Variants of a minibinder designed against bacteriohemerythrin

The target was an archaeal bacteriohemerythrin, or possibly one domain of it: MSVRIVEIDEQHKGWLELVNYLYHSMRDGRSQEALALALKEMVDYSNNHFATEERLMKKYHYPHLELHRNEHESFRAKVRGYVENYNKENMVLAMDVVQFMSTWILNHIRTVDKGYSNYLIDKGIIRR

The starting binder was: SSEVERRIKRLFRRAYRLGDAGFDSEDAAIAYLEALNRLFDALKSAGFSDETIRRLFRKYYRSQ

Co-folded model of the target and the binder:
């Protein structure tokens, strides 16, 4: 089996499940409680995921580490803003959160898979 | 206005089906996330209030 970065792939699955949970909760009329839980889990999950990525990028001397750190800090700041504005039930806020999560994971998968995975393959650290 | 609501109904149905089907592949996950984005873009572009959006979720969330 060709395994690129199994730990990161499992974290991406958890992220998708969280997005799906929030959407279903909006569907079921439980958006306020679900939004609070999802935002807390987003902060915890993204901290672990970003720490894993940054640790690996540092370990293998990935030249674009600082760019990814900046993207990670931007993400944390955005999520923190959502958490601070959570007190008002707001369907638009919940939709904004789902769209942000969706766009982030789509772009992050594409960026990380292209740049970092190719770098590790070129260095012979992982297989194609 | 009925054209906008008909489009939103279709977007709700698509998002519901893709989310209920699960995420067995990267393509399935991408399709689901794109369907959510299209639905939410349509709802925001229409300029609906929070109350209207809640009513649309109640009305069209389930496939009928």
């Amino acid at each position: 089996m060709s395994v690129r970065i199994v730990e990161i792939d499992e974290q991406h699955k958890g992220w998708l499940e969280l997005v799906n949970y929030l959407y279903h909760s909006m569907r079921d009329g439980r958006s306020q409680e679900a939004l609070a839980l999802a935002l807390k889990e987003m902060v915890d999950y993204s901290n672990n995921h970003f720490a894993t990525e940054e640790r690996l990028m540092k370990k293998y001397h990935y030249p674009h580490l600082e760019l990814h750190r900046n993207e990670h800090e931007s993400f944390r700041a955005k999520v923190r803003g959502y958490v601070e504005n959570y007190n008002k039930e707001n369907m638009v806020l919940a939709m904004d959160v789902v769209q942000f999560m969706s766009t982030w994971i789509l772009n992050h998968i594409r960026t990380v898979d292209k740049g970092y995975s190719n770098y590790l393959i070129d260095k012979g650290i992982i297989r194609r | 206005s009925s054209e906008v609501e008909r489009r939103i109904k279709r977007l709700f149905r698509r998002a519901y089906r893709l989310g209920d089907a699960g995420f067995d592949s990267e393509d399935a996950a991408i399709a689901y996330l794109e369907a959510l984005n299209r639905l939410f873009d349509a709802l925001k572009s229409a300029g609906f209030s929070d109350e209207t959006i809640r009513r649309l979720f109640r009305k069209y969330y389930r496939s009928q």

All structures and outcomes below were computed, and none was tested experimentally.

The first variant, Y16P+A29E, likely left binding unchanged. In binder helix 1, Tyr16 had packed on target Arg27, whereas proline only grazed target Tyr23 and His24. In helix 2, Glu29 kept alanine's contact with target Leu16 and added a hydrogen bond to target His12, while binder Phe23 lost target Asn20. Gains and losses may have cancelled, and neither edit was kept.

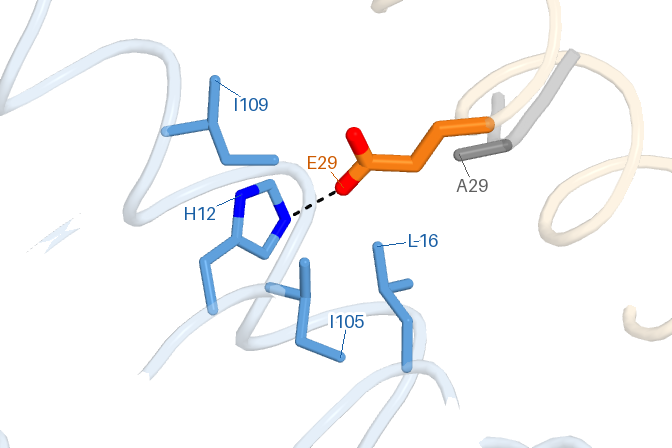
A29E is shown near target His12, Leu16, Ile105 and Ile109, with the old side chain gray, the new one orange and target residues blue. Only one of the repeated predictions is pictured each time, with dashes for its possible hydrogen bonds; the description keeps to bonds found in a majority of the models.

When L36M+N37Q was applied to helix 2, predicted binding went down. Leu36 had packed on target Tyr23 and Val98, but methionine reached only Tyr23. Gln37 replaced asparagine's backbone hydrogen bond with target Gln99 by bonds to target Ser102 and Thr103. Nearby contacts shifted too, with binder Leu33 leaving target Leu16 and binder Leu39 leaving target Tyr23, suggesting that the longer side chains disturbed the fit of the helix.

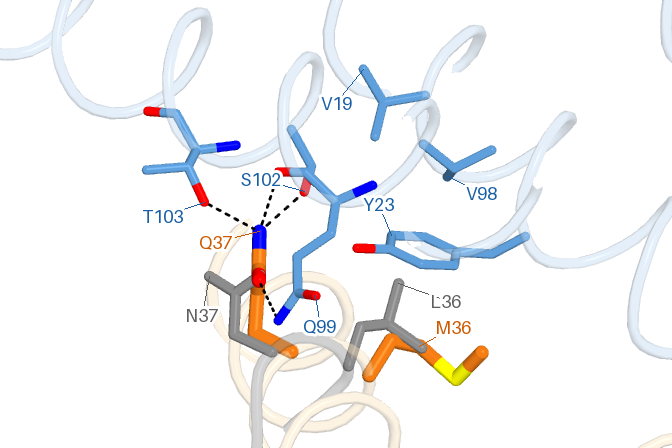
L36M and N37Q are shown with target Val19, Tyr23, Val98, Gln99, Ser102 and Thr103.

Per the model, I30T+Y61F probably enhanced recognition of the target. Thr30, in helix 2, retained isoleucine's packing on target Leu106, and its hydroxyl allowed a hydrogen bond to target Arg110. In the binder's terminal loop, Tyr61 had packed only on target Arg27, while phenylalanine also reached target Tyr23 and His24. Either edit could have supplied the gain, and this variant became the parent sequence.

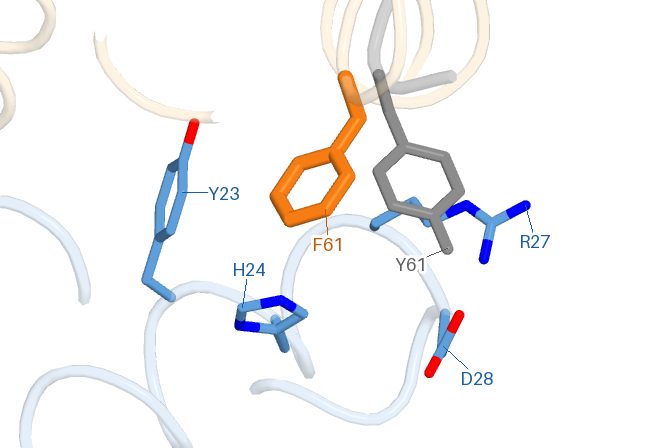
Y61F is shown with target Tyr23, His24, Arg27 and Asp28.

For the binder carrying Y16F+L36T, predicted association was strongly disfavored relative to the parent sequence. Tyr16 by now had no steady contact, and phenylalanine merely brushed target Arg27. Thr36 still met target Tyr23, but binder Ala29 lost target Leu16 and binder Ile53 lost target Met95. Threonine is smaller, more polar and less helix-friendly than leucine, which may have loosened the packing.

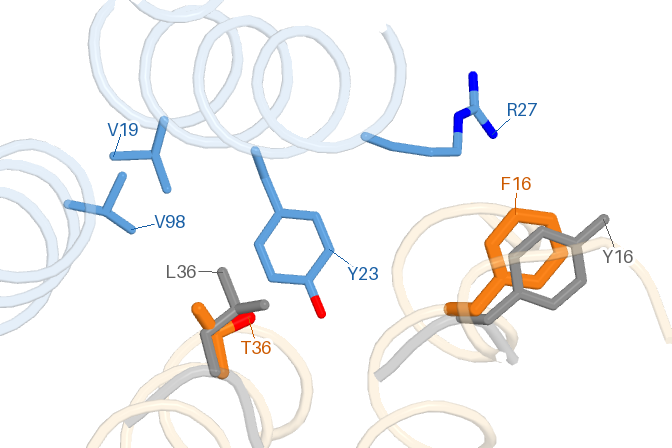
L36T and Y16F are shown with target Val19, Tyr23, Arg27 and Val98.

Y32Q+R62Q likely made binding much worse. Gln32, in helix 2, preserved tyrosine's hydrogen bond to target Asn20 but not its packing there. In the terminal loop, Gln62 removed a positive charge near target Arg27, bonded to that residue's backbone and packed on target Asp28. Helix 1 gained contacts, but helix 2 lost some with target Leu16 and Leu106. The new polar contacts apparently could not replace the lost packing.

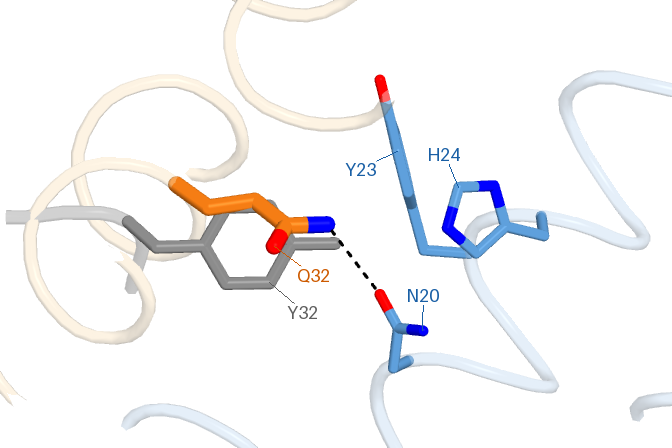
Y32Q is shown with target Asn20, Tyr23 and His24.

With E26D+R62P applied, predicted binding went up. Pro62 only grazed target Arg27, but it removed the like charge that arginine had placed there and may have stiffened the loop. In helix 2, Glu26 had scarcely touched target Arg110, and Asp26 lay near the similarly charged target Asp113, which offered no explanation for a gain. Although their effects were not separated, both edits entered the parent sequence.

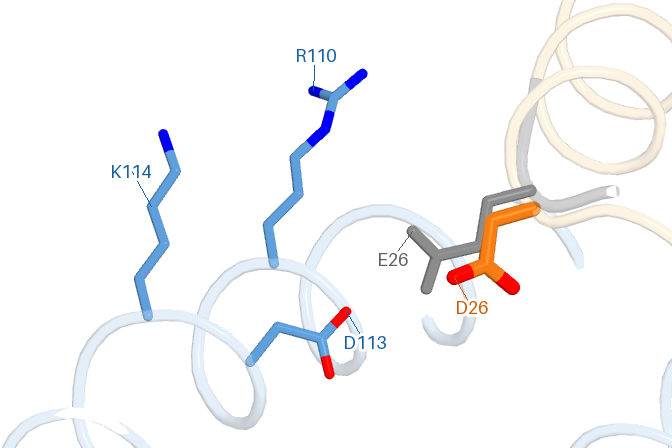
E26D is shown with target Arg110, Asp113 and Lys114.

According to the model, F23T+R54S probably impaired recognition severely. Phe23, in the loop before helix 2, had packed on target Leu16 and Asn20, whereas threonine made no steady contact. In helix 3, Ser54 retained little of arginine's packing on target Met91. Binder Tyr32 and Asp50 also lost packing. Both replacements were plausibly too short to reach their partners.

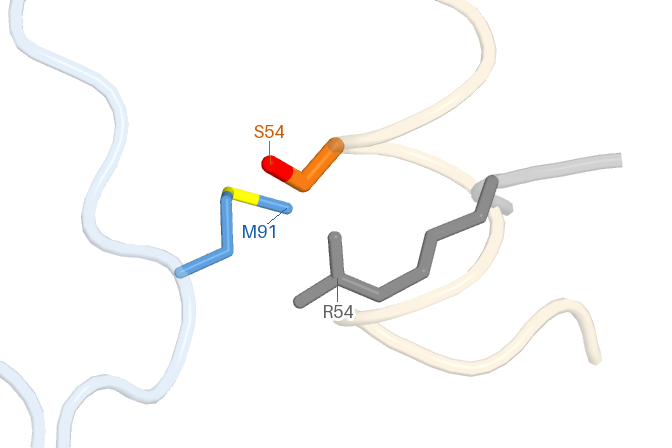
R54S is shown beside target Met91, with the old binder laid onto the new pose.

Computed association for F23D+L39V fell far below that of the parent sequence. Phe23 had covered target Leu16 and Asn20, and Leu39, in helix 2, had packed on target Tyr23. No reliable pose emerged, so the new contacts were unknown. A carboxylate beside leucine and a shorter, branched residue in the helix were both plausible liabilities.

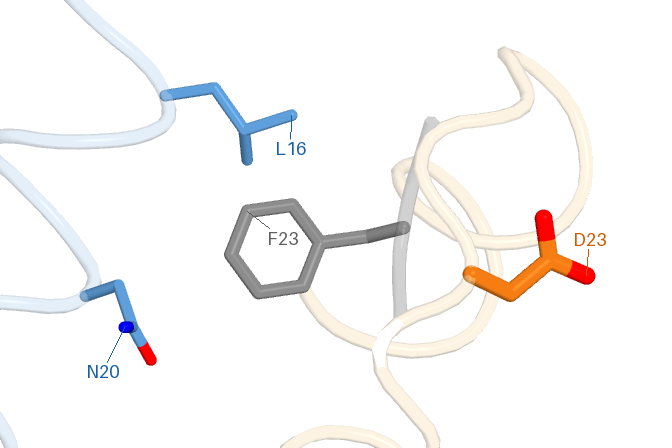
F23D is shown with target Leu16 and Asn20, with the variant laid onto the earlier design's pose.

N37L+D50Q likely had no effect on binding. Leu37 exchanged the backbone hydrogen bond with target Gln99 for packing on target Gln99 and Ser102. In helix 3, Gln50 kept aspartate's hydrogen bond to the backbone of target Met91 but packed on target Val92 instead of Asn90 and Met91. Binder Ile53 also lost target Met91. The exchanges seemed to balance, and the parent sequence was retained.

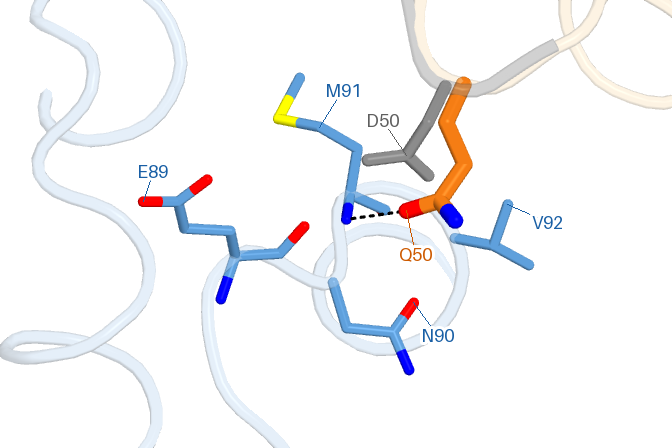
D50Q is shown with target Glu89, Asn90, Met91 and Val92.

When G19E+D50Q was applied, predicted binding stayed flat. Gly19, in helix 1, had lacked steady contacts, and glutamate both packed on and hydrogen-bonded to target His24. Gln50 preserved aspartate's contacts and added a hydrogen bond to target Asn90. These bonds brought no evident benefit, perhaps because exposed polar groups are already well satisfied by water.

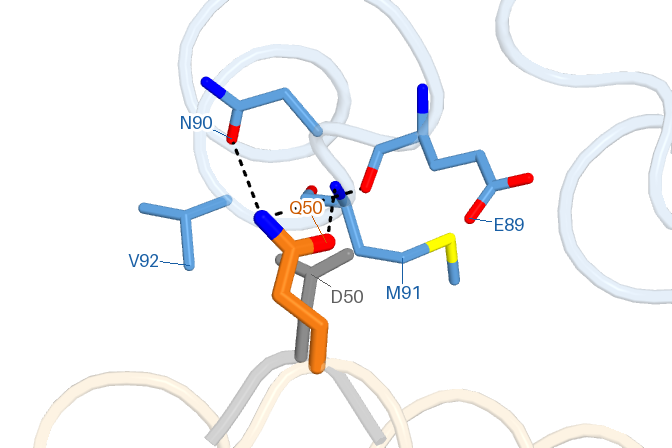
D50Q, from G19E+D50Q, is shown with target Glu89, Asn90, Met91 and Val92.

Per the model, D50Q+S63K probably left recognition intact. Gln50 again bonded to target Asn90 and the Met91 backbone, although packing on Met91 was lost. Near the binder's end, Ser63 had grazed target Arg27 and Asp28, and lysine packed on Arg27. Its positive charge may have offset that extra contact.

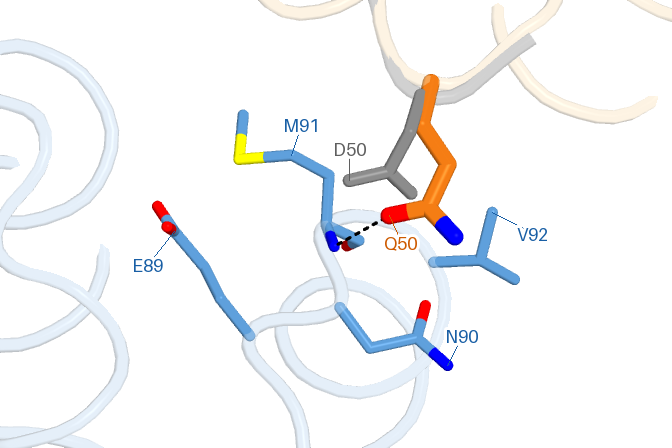
D50Q, from D50Q+S63K, is shown with target Glu89, Asn90, Met91 and Val92.

For A35S+D50Q, predicted association was on par with the parent sequence. Neither alanine nor serine at position 35 of helix 2 steadily touched the target. Gln50 retained the packing on target Asn90 and the bond to the Met91 backbone, suggesting that this site did not require a negative charge. D50Q was not carried forward in any combination.

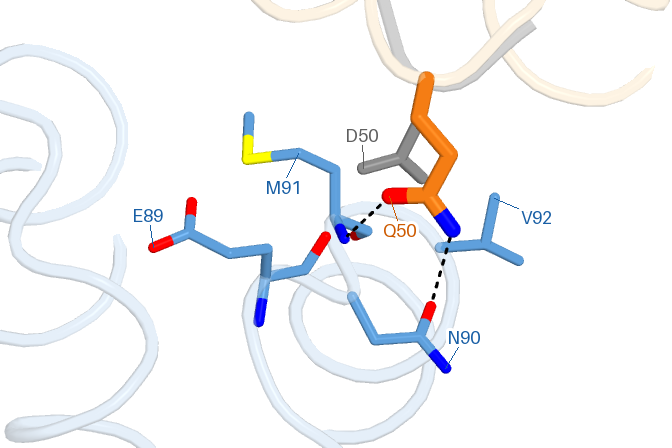
D50Q, from A35S+D50Q, is shown with target Glu89, Asn90, Met91 and Val92.

E34Y+F57K likely weakened binding greatly. Glu34, in helix 2, had only brushed target Leu106, whereas Phe57, in helix 3, had packed on target Tyr23, Met26, Arg27 and Met91. The variant could not be placed with confidence. Putting lysine into a largely nonpolar site beside an arginine was the more obvious suspect, although it was not tested alone.

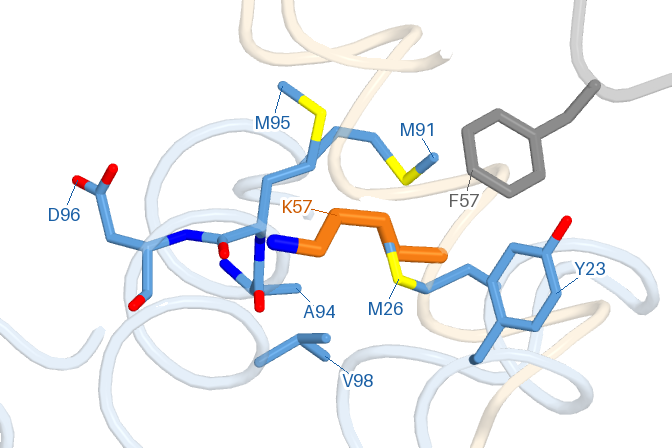
F57K is shown near target Tyr23, Met26, Met91, Met95 and Val98, with the variant laid onto the earlier design's pose.

With D26G+L39W, predicted binding dropped sharply. Asp26 had sat near target Asp113 and Leu39 against target Tyr23, but the variant gave no dependable pose. Glycine may have destabilized helix 2 despite removing a repulsion, or tryptophan may have been too bulky. Together with the valine variant, this suggested a narrow size requirement at binder position 39.

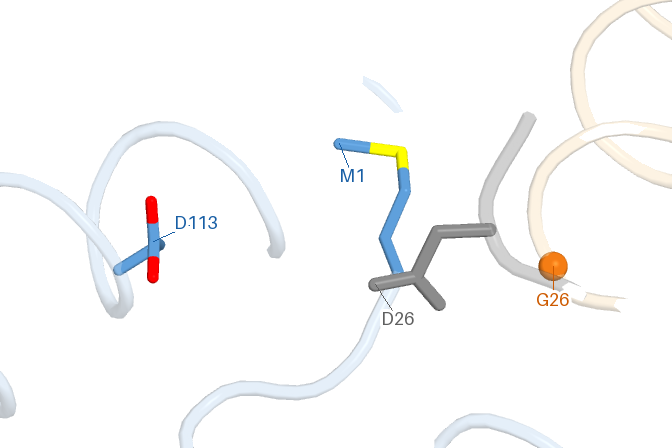
D26G is shown with target Met1 and Asp113.

In the model, A15V+F61G probably preserved recognition. In helix 1, Val15 packed on target Tyr23, which alanine had hardly reached. Gly61 gave up phenylalanine's packing on target Tyr23, His24 and Arg27, leaving only a light touch on Arg27. Either valine compensated or the ring mattered less than its contacts implied. The parent sequence was unchanged.

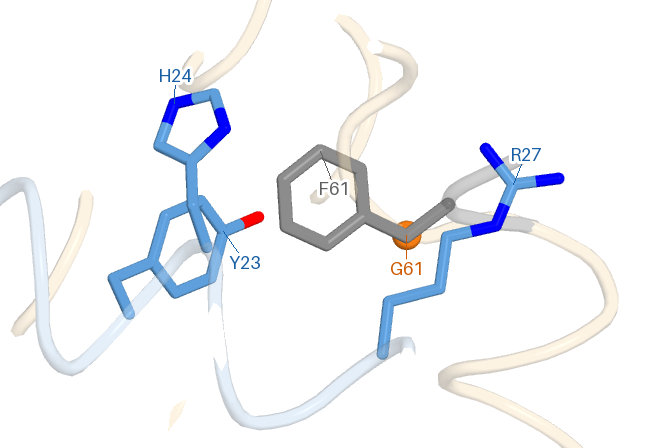
F61G is shown with target Tyr23, His24 and Arg27.

For the binder carrying A15G+R54A, predicted association was heavily disfavored. Gly15, like alanine, just grazed target Tyr23, but may have weakened helix 1. Ala54, like serine earlier, lost most of arginine's packing on target Met91, consistent with a need for length there. New contacts elsewhere, including a salt bridge from binder Asp24 to target Lys13, did not compensate.

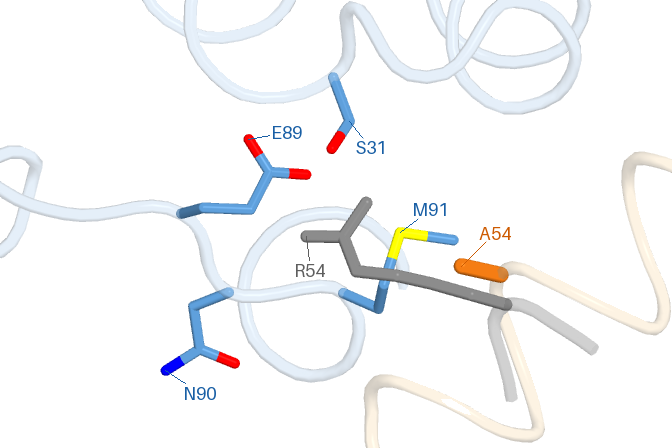
R54A is shown with target Ser31, Glu89, Asn90 and Met91.

D26E+Y32H likely gave much poorer binding. The restored Glu26 remained close to target Asp113. His32 lost tyrosine's hydrogen bond and packing with target Asn20, only skimming it and target Tyr23. Binder Phe23, Leu33 and Leu39 each lost a hydrophobic contact, although binder Asn37 gained a bond to target Ser102. As with glutamine, a smaller residue at position 32 seemed to support the surrounding packing less well.

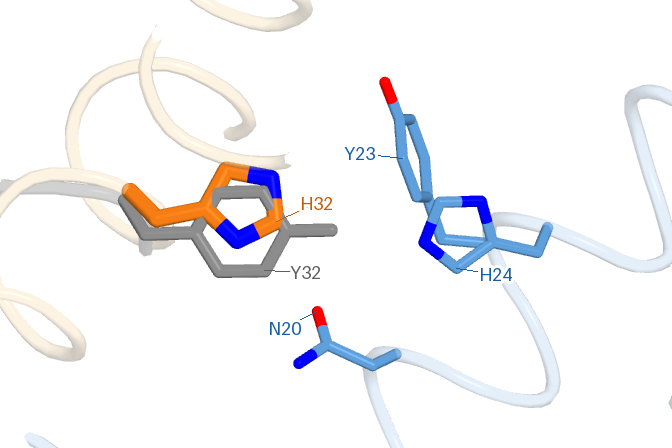
Y32H is shown with target Asn20, Tyr23 and His24.

When L33A+F61Y was applied, predicted binding fell steeply. Leu33, in helix 2, had packed on target Leu16, Ser102, Ile105 and Leu106, but alanine reached only Ser102. Binder Asn37 also lost its bond with target Gln99. Tyr61 contacted target Tyr23, His24 and Arg27 just as phenylalanine had, so the vacated hydrophobic site was the likelier cause.

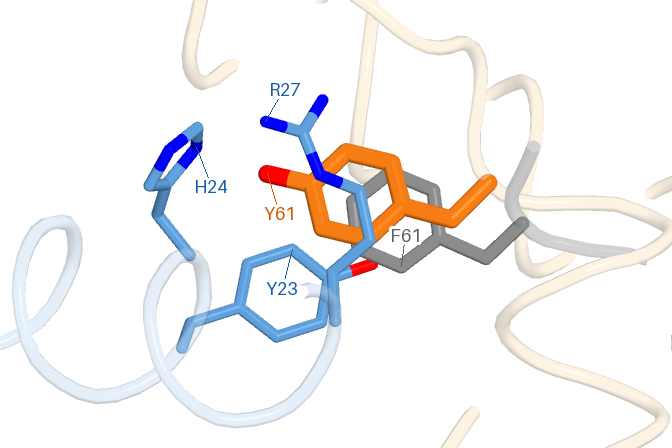
F61Y is shown with target Tyr23, His24 and Arg27.

The best design carried E26D+I30T+Y61F+R62P. It had a confidently modelled interface and was predicted to bind far better than the starting binder. Its sequence was: SSEVERRIKRLFRRAYRLGDAGFDSDDAATAYLEALNRLFDALKSAGFSDETIRRLFRKYFPSQ

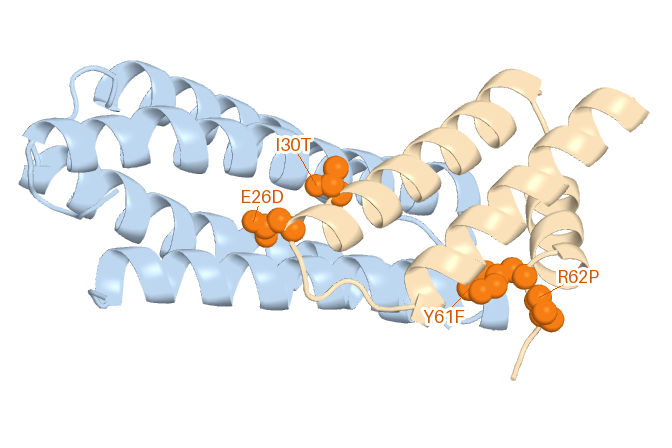
The final complex is shown with the target pale blue, the binder pale orange and side chains that differ from the start as orange spheres.

Overall, the predictions favored nonpolar packing along binder helices 2 and 3: Leu33 against target Leu16, Ile105 and Leu106, Leu36 and Leu39 against target Tyr23, and Phe57 among target Tyr23, Met26, Arg27 and Met91. They also favored aromatic Phe23 and Tyr32 beside target Asn20, and a long side chain at binder position 54 against target Met91. These preferences were inferred from paired edits. Binder Phe40, Leu43 and Ile53 extended the packing across target Met91, Met95 and Val98, while binder Asp41 and Lys44 bonded to target Gln99 and Lys44 paired with target Asp96, but these five were never varied.

At the edges, the predictions favored Thr30 with Phe61, and Asp26 with an uncharged Pro62 near target Arg27. Binder position 50 accepted aspartate or glutamine, both bonding to the target Met91 backbone. The changes to avoid, on these predictions, were shrinking or charging the main packing residues, enlarging Leu39, and trading close packing for additional surface hydrogen bonds.